Q: What is the target, and where is the site?

A: It is late endosomal/lysosomal adaptor and MAPK and MTOR activator 5 from Parachela, possibly a single domain of it. The site is a largely hydrophobic helix face and a neighbouring strand.

Q: The target sequence is MEAQLEKNIREVMNQPQVTGAMCIDRKGLCLTAKGNADSSAAGFLSEISKFANQIVSSDGDSPVVALEYSKSQILLKGGESVCTVIYKEKQQK

The starting binder, a nanobody, is QVQLQESGGGLVQAGGSLRLSCAASGRISSIVADGWFRKAPGKEREFVAAIKRKDNKPYYADSVKGRFAFSRDNAKNTVYLQMNSLKPEDTAVYYCVALDFVSYYGGPPLFSLYWGQGTQVTVSS

In silico complex, binder last:
């Protein structure tokens, strides 16, 4: 059961500035999407996550990759079986 | 902030060769890896090749392995993709990418991904 993954998506959607979230499997298939997450980009985002994990992953630490846009960003965190994707608005802290 | 500029694309007949270049500028000292992705008509962007700066070991997608060679010129802050034995299926816009280390602060390591503008490669039969 991937209860931790579903819990993480729920918790992320409750955070400020988060506008969407998505989970993607190893084949690039969207498992769940919430908010303004664009499931049609799942394959592309999966490829980025795989690239980052292969290059910069270290023991026990999966990297977070940011795709930066003028008013928003997309955060990717890969895992063994799923990639978690978070859509955020950029705001002053 | 990292700027990437691709060059070397063009029209070539099947079986031919092209060499793509990607020059990096800006705040490039924290880049840990360079890579190439491509977007073919009707397909999502896909991984082509990457190189990790620390060990200079290249990685290739299965579809290009043995035909493409990725290299880096550290002195010029430039990476190259030598594309040999080109096929019509290699027709795509090729994008250079750089993976830039940002922070460990407060959690897992954070990286930013930068993209170039893309360069068109067309392989005619």
């Amino acid at each position: 059961m991937e209860a931790q993954l579903e819990k993480n998506i729920r918790e992320v959607m409750n955070q400020p500035q988060v506008t969407g979230a998505m989970c993607i499997d190893r084949k690039g298939l969207c498992l769940t999407a919430k908010g303004n997450a664009d499931s049609s980009a799942a394959g592309f985002l999966s490829e980025i996550s795989k690239f980052a994990n292969q290059i910069v992953s270290s023991d026990g630490d999966s990297p977070v990759v940011a795709l930066e846009y003028s008013k928003s960003q997309i955060l990717l965190k890969g895992g063994e079986s799923v990639c978690t994707v978070i859509y955020k608005e950029k705001q002053q802290k | 902030q990292v700027q990437l500029q691709e060059s070397g694309g063009g029209l070539v007949q099947a079986g031919g060769s092209l060499r793509l270049s990607c020059a990096a500028s800006g705040r490039i000292s924290s880049i840990v890896a360079d890579g190439w992705f491509r977007k073919a008509p009707g397909k999502e962007r896909e991984f082509v090749a990457a190189i990790k700066r620390k060990d200079n070991k290249p990685y290739y997608a299965d579809s290009v392995k043995g035909r493409f060679a990725f290299s880096r010129d550290n002195a010029k802050n430039t990476v190259y993709l030598q594309m040999n034995s080109l096929k019509p299926e290699d027709t795509a816009v090729y994008y250079c990418v750089a993976l830039d280390f940002v922070s460990y602060y407060g959690g897992p390591p954070l990286f930013s991904l930068y993209w170039g503008q893309g360069t068109q490669v067309t392989v005619s039969s």

Numbering runs sequentially along each chain. What is the evidence for each step?

A: All structures and binding effects here come from computational prediction, with nothing measured in a laboratory. Each step edits the binder and is compared with the incumbent, the best design so far.

Q: What does p.Leu113Glu, in CDR3, do to affinity?

A: It lowers predicted affinity sharply. Leu113 lies against target Ile48 and Leu67, and its backbone hydrogen-bonds to target Ala66. With glutamate, no reliable complex emerges, probably because burying a charge among those hydrocarbons is costly.

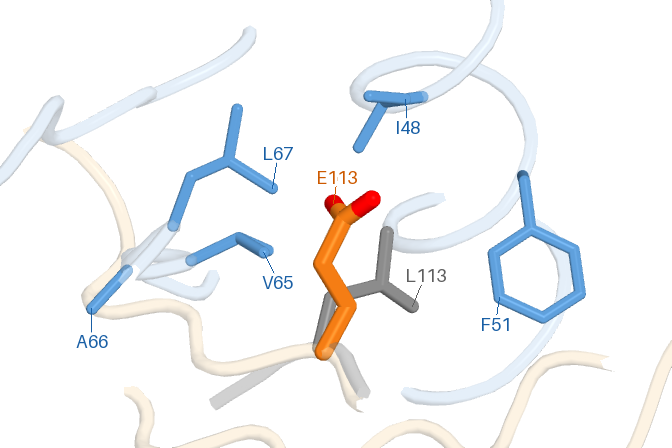
The p.Leu113Glu variant laid onto the earlier pose near target Ile48 and Leu67, with the old side chain gray, the new one orange and target residues blue. Here and below, any dashes link polar atoms that lie close in one sampled model; the text goes by what most predictions agree on, which may be fewer bonds.

Q: How do p.Gly35Tyr in CDR1 and p.Tyr59Lys in CDR2 affect the bound state?

A: The modelled bound state is strongly destabilised. Gly35 has no consistent target contact, while Tyr59 rests on target Gln54 and Ile55. The variant cannot be placed with confidence; crowding at 35 or losing the ring at 59 could be responsible.

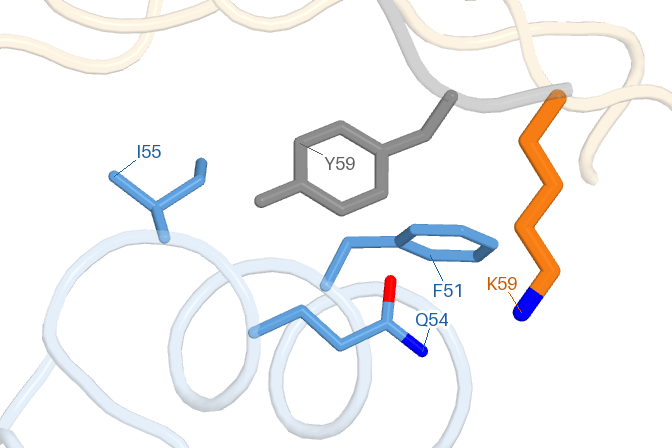
The p.Tyr59Lys edit beside target Phe51, Gln54 and Ile55.

Q: What is the expected outcome of p.Tyr59Phe with p.Ser112Pro, in CDR3?

A: Binding is likely impaired, and the pose becomes uncertain. Phenylalanine keeps the ring at 59 but drops the hydroxyl. Ser112 grazes target Ala66 and Glu68 between binder residues that pair with the target's strand, so proline might distort that pairing. Neither edit is isolated.

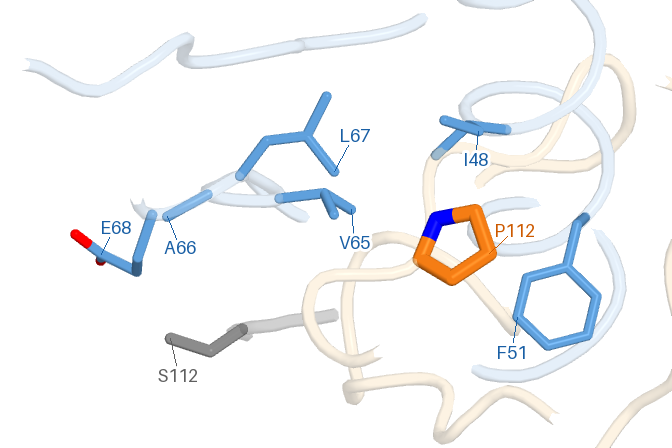
The p.Ser112Pro variant laid onto the earlier pose near target Ala66, Leu67 and Glu68.

Q: Is p.Tyr59Trp positive, negative or null for predicted affinity?

A: Null, most likely. The larger ring reaches target Phe51 and hydrogen-bonds to Gln54, but leaves Ile55. Binder Lys52 gains a hydrogen bond to the backbone of target Gln54, while binder Leu99 loses target Val56. The changes seem to cancel, and the starting design stays.

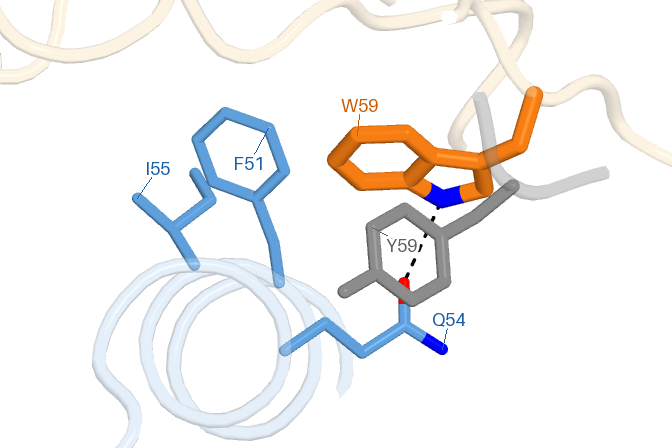
The p.Tyr59Trp edit beside target Phe51, Gln54 and Ile55.

Q: Does p.Ser112Thr raise, lower or preserve binding?

A: It raises predicted binding, and this variant becomes the incumbent. Like serine, threonine only brushes target Ala66 and Glu68, so contacts do not explain the gain. Its branched side chain may favour the extended backbone used in strand pairing.

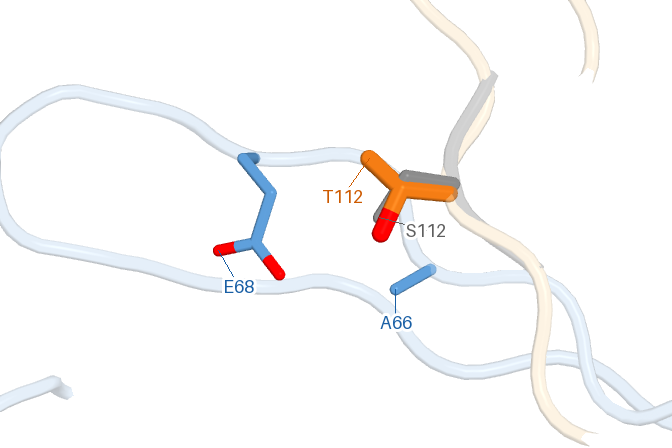
The p.Ser112Thr edit beside target Ala66 and Glu68.

Q: What do p.Phe111Leu and p.Thr112Trp, both in CDR3, do to affinity?

A: They lower it in the prediction. Leucine keeps the original ring's contacts with target Val56 and Pro63 and adds Ala52 and Val65. Tryptophan spreads over target Ala66, Glu68 and Gln73. However, binder framework residues Phe37 and Phe47 lose target Phe51, so the added contacts may come with a poorer overall fit.

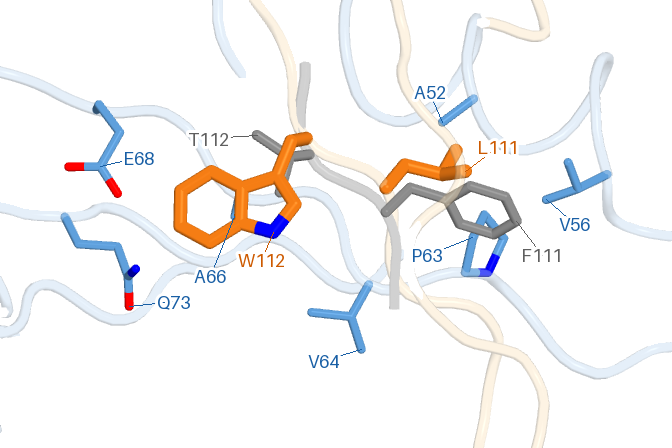
The p.Phe111Leu and p.Thr112Trp edits among target Val56, Pro63, Ala66 and Glu68.

Q: How do p.Phe111Met and p.Leu113Val affect the bound state?

A: It is predicted to be greatly destabilised, although the backbone hydrogen bonds survive. Methionine retains target Val56 and Pro63 and adds Ile55. Valine keeps target Leu67 but no longer reaches Ile48 or Phe51. An underfilled pocket is plausible, though losing the ring at 111 may also matter.

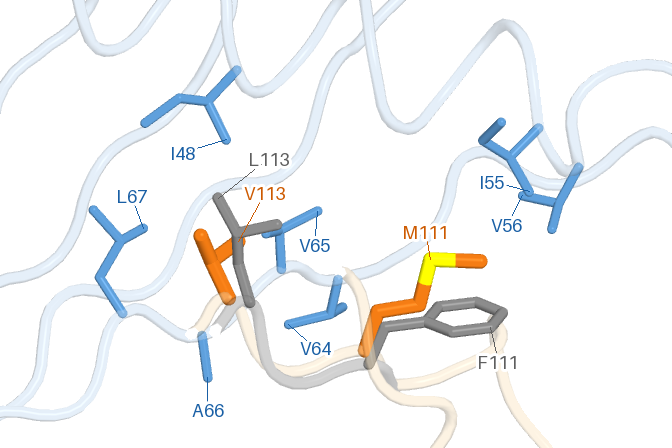
The p.Phe111Met and p.Leu113Val edits among target Ile48, Val56 and Leu67.

Q: What is expected of p.Pro108Leu, also in CDR3, with p.Phe111Ile?

A: Binding is likely weaker than the incumbent's. Position 108 still meets target Val64 and Lys77, and 111 still meets Val56 and Pro63, so the contacts leave this unexplained. Proline's rigidity or phenylalanine's flat shape may be missed.

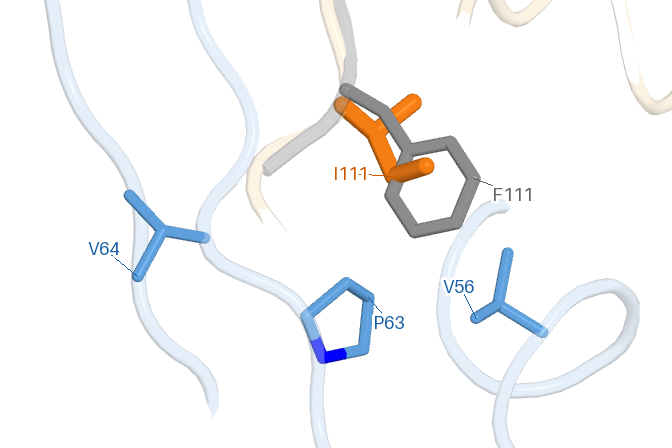
The p.Phe111Ile edit beside target Val56, Pro63 and Val64.

Q: How do p.Leu110Pro and p.Thr112Asp rate for predicted affinity?

A: Strongly negative, most likely, with no dependable binding arrangement. Leu110, in CDR3, leans on target Val64, and proline could bend the pairing segment there. Aspartate at 112 could be repelled by target Glu68.

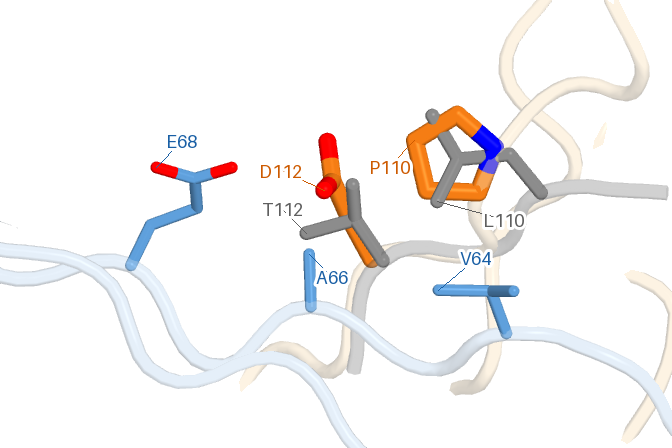
The p.Leu110Pro and p.Thr112Asp edits beside target Val64, Ala66 and Glu68.

Q: With Thr112 now present, does p.Tyr59Trp raise, lower or preserve binding?

A: It preserves predicted binding. Tryptophan keeps target Gln54 and Ile55 and adds Phe51, and binder Lys52 again bonds to the target's Gln54 backbone. The extra contact brings no clear benefit, so Tyr59 stays.

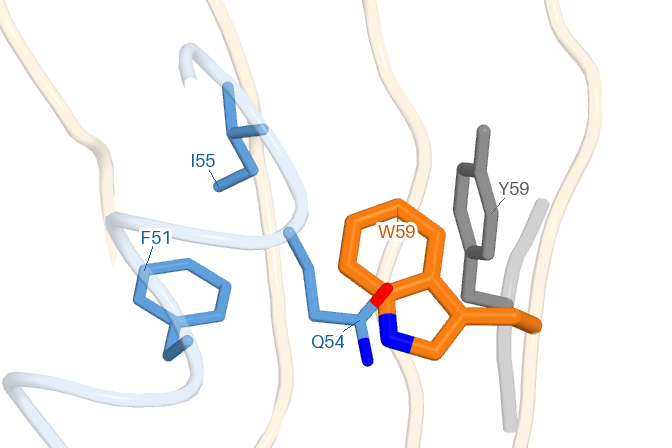
The p.Tyr59Trp edit near target Phe51, Gln54 and Ile55.

Q: What does p.Lys52Leu, in CDR2, do to affinity?

A: Predicted affinity falls steeply, and no convincing complex forms. Lys52 lies along target Ile55 and, in some models, hydrogen-bonds to the helix backbone. Leucine might seem to suit Ile55, but it lacks lysine's reach and polar tip, which may be what counts.

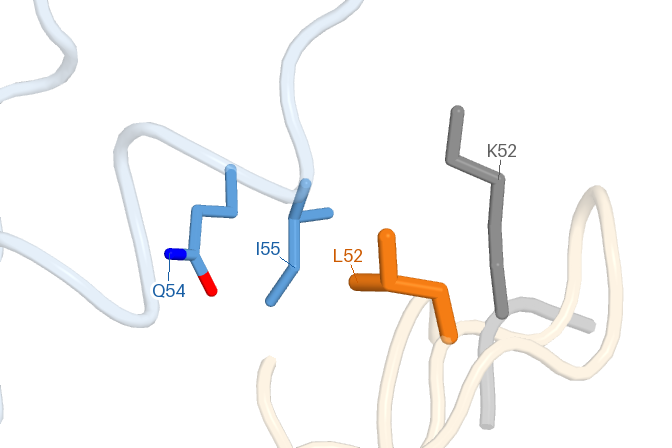
The p.Lys52Leu edit beside target Gln54 and Ile55.

Q: How do p.Pro109Glu and p.Thr112Arg, in CDR3, affect the bound state?

A: Its modelled stability is essentially unaltered, so the incumbent stands. Glutamate keeps the backbone hydrogen bond to target Val64 but gives up proline's contact with Pro63. Arginine forms a salt bridge with target Glu68, possibly offsetting that loss.

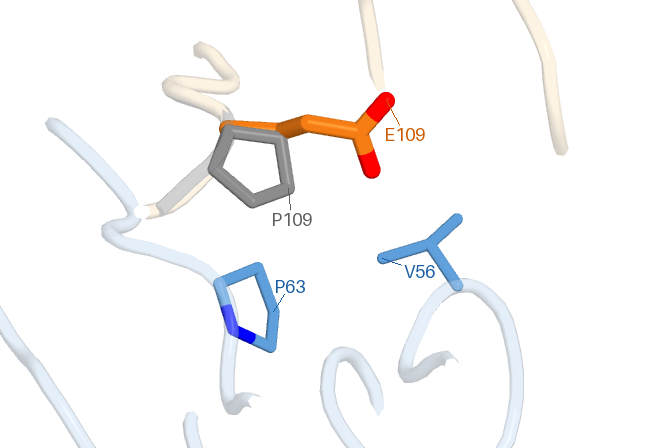
The p.Pro109Glu edit beside target Val56 and Pro63.

Q: What is the expected outcome of p.Tyr59Trp with p.Leu99Thr, in CDR3?

A: Binding is likely impaired. Leu99 touches target Phe51, Ala52 and Val56, whereas threonine meets only Ile55. Trp59 gains target Phe51 and loses Ile55. Since p.Tyr59Trp alone is neutral on this incumbent, the smaller, more polar residue at 99 is the probable cause.

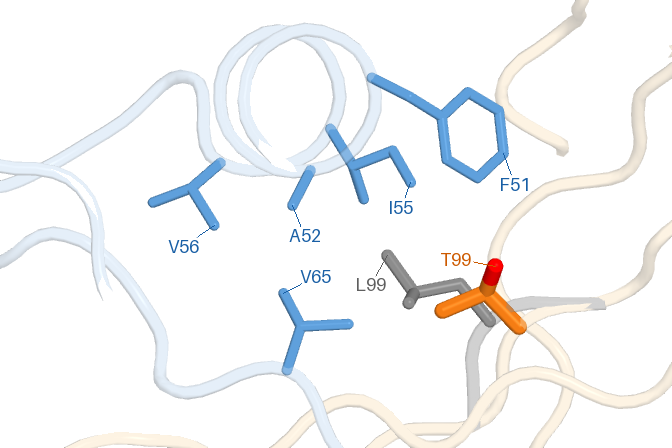
The p.Leu99Thr edit among target Phe51, Ala52, Ile55 and Val56.

Q: How do p.Leu110His and p.Leu113Phe rate for predicted affinity?

A: Positive, most likely, and both are carried forward. Histidine keeps target Val64, and phenylalanine keeps Ile48, Phe51 and Leu67, perhaps filling that pocket more fully. Binder Trp115 shifts from target Phe44 to Leu67 and Tyr69, binder Phe37 picks up Phe44, and binder Pro108 leaves Val64 and Lys77. The credit belongs to the pair.

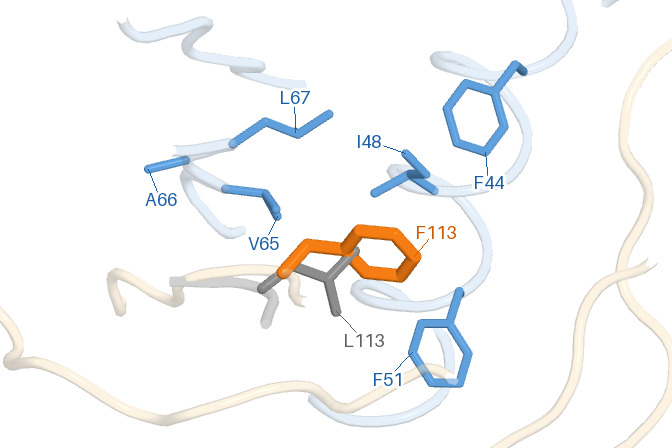
The p.Leu113Phe edit among target Ile48, Phe51 and Leu67.

Q: Do p.Tyr59Arg and p.Leu99Pro raise, lower or preserve binding?

A: They lower predicted binding severely, leaving the pose unresolved. In this incumbent, Tyr59 touches target Gln54, and Leu99 touches Ala52 and Ile55. Arginine brings charge near a hydrophobic face, and proline removes leucine's reach while constraining the backbone; either could hurt.

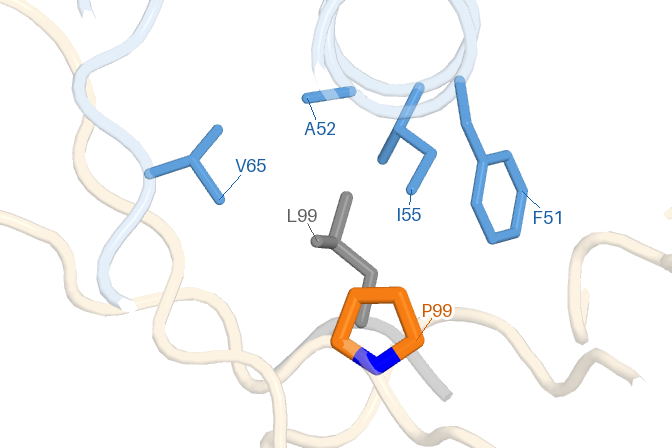
The p.Leu99Pro edit among target Phe51, Ala52, Ile55 and Val65.

Q: What does p.Gly107Pro, in CDR3, do to affinity?

A: Nothing meaningful; predicted affinity holds steady. Glycine has no lasting target contact, and proline just skims target Asp61. This peripheral position appears to tolerate stiffening, but the edit is not kept.

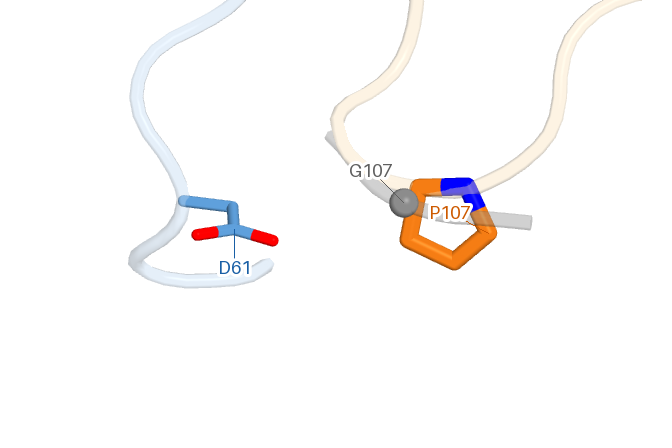
The p.Gly107Pro edit near target Asp61.

Q: How does p.Thr112Met affect the bound state?

A: The modelled bound state is destabilised, even though methionine sits more closely against target Ala66 and Glu68. As with the gain over serine, threonine's backbone preference may matter more than contact area.

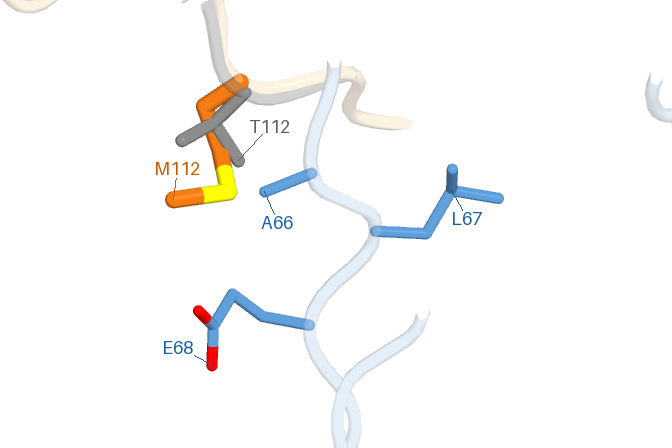
The p.Thr112Met edit beside target Ala66, Leu67 and Glu68.

Q: What is expected of p.Pro108Tyr with p.Phe111Pro?

A: Binding is likely much impaired, with no trustworthy pose. Pro108 touches target Asp61, while Phe111 covers Val56 and Pro63 and makes backbone hydrogen bonds with Val64 and Ala66. Proline at 111 lacks both the aromatic ring and the backbone NH, a plausible cause, though tyrosine may contribute.

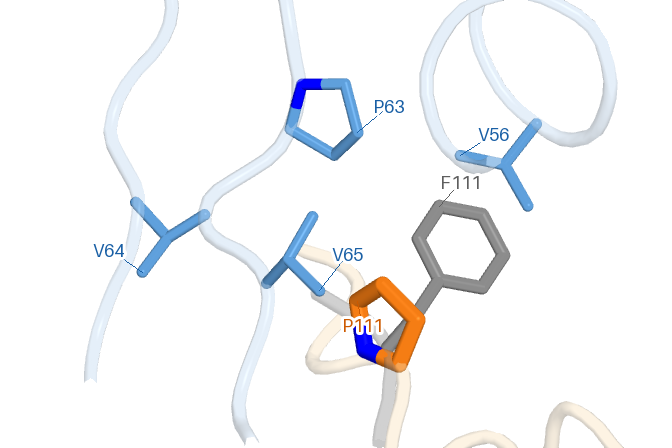
The p.Phe111Pro edit among target Val56, Pro63, Val64 and Val65.

Q: How do p.Ala33Gly, in CDR1, and p.Tyr59Trp rate for predicted affinity?

A: Positive, most likely, giving a new incumbent. Glycine draws back from target Ile55, tryptophan adds Ile55 to its Gln54 contact, and binder Pro108 regains target Val64. Removing alanine's methyl may make room for the larger ring, but neither edit appears alone on this background.

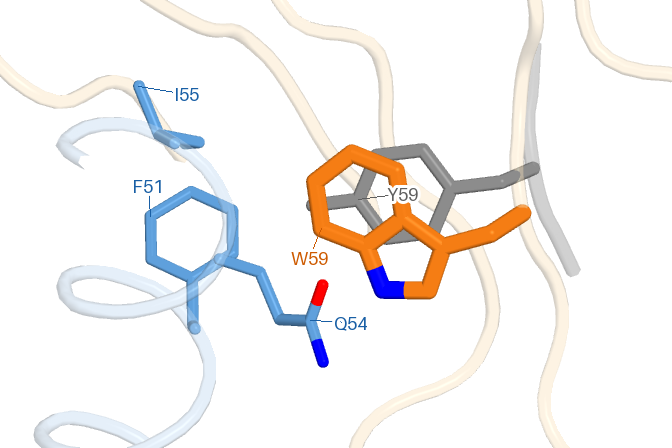
The p.Tyr59Trp edit alongside target Phe51, Gln54 and Ile55.

Q: Which design is best overall?

A: That one, carrying p.Ala33Gly, p.Tyr59Trp, p.Leu110His, p.Ser112Thr and p.Leu113Phe. It is predicted to bind far better than the start, with a confidently modelled interface.

Its sequence is QVQLQESGGGLVQAGGSLRLSCAASGRISSIVGDGWFRKAPGKEREFVAAIKRKDNKPWYADSVKGRFAFSRDNAKNTVYLQMNSLKPEDTAVYYCVALDFVSYYGGPPHFTFYWGQGTQVTVSS

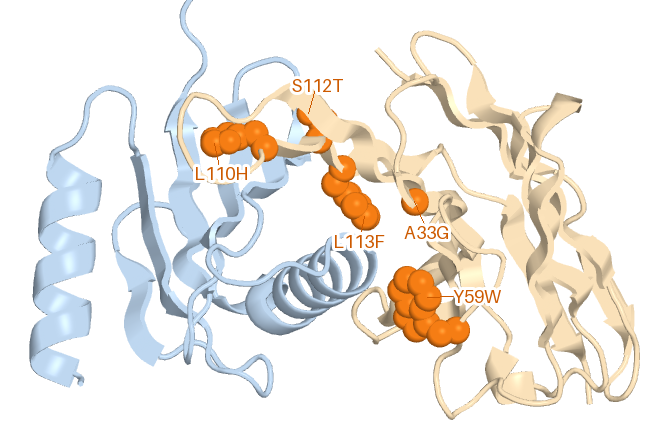
The whole final complex, with the target pale blue, the binder pale orange and side chains that differ from the start as orange spheres.

Q: What does this target want from a binder?

A: The predictions favour a CDR3 whose backbone at 109, 111 and 113 pairs with target Val64 and Ala66. They favour phenylalanine at 111 over target Val56 and Pro63, and a large hydrophobic residue at 113 against Ile48, Phe51 and Leu67. Between them, compact threonine does best at 112, and histidine fits at 110 alongside Phe113.

On the target's helix, they favour binder Leu99, Lys52 and an aromatic residue at 59, with tryptophan helping only in the design that has Gly33. Binder framework residues Phe37, Phe47 and Trp115 also carry the interface, though no step varies them.

The predictions argue against charge at 113, shrinking 99 or 113, replacing Phe111 or Lys52, and proline at 110 to 112, although much of that evidence comes from paired edits. Extra contact alone is no guarantee of stronger predicted binding.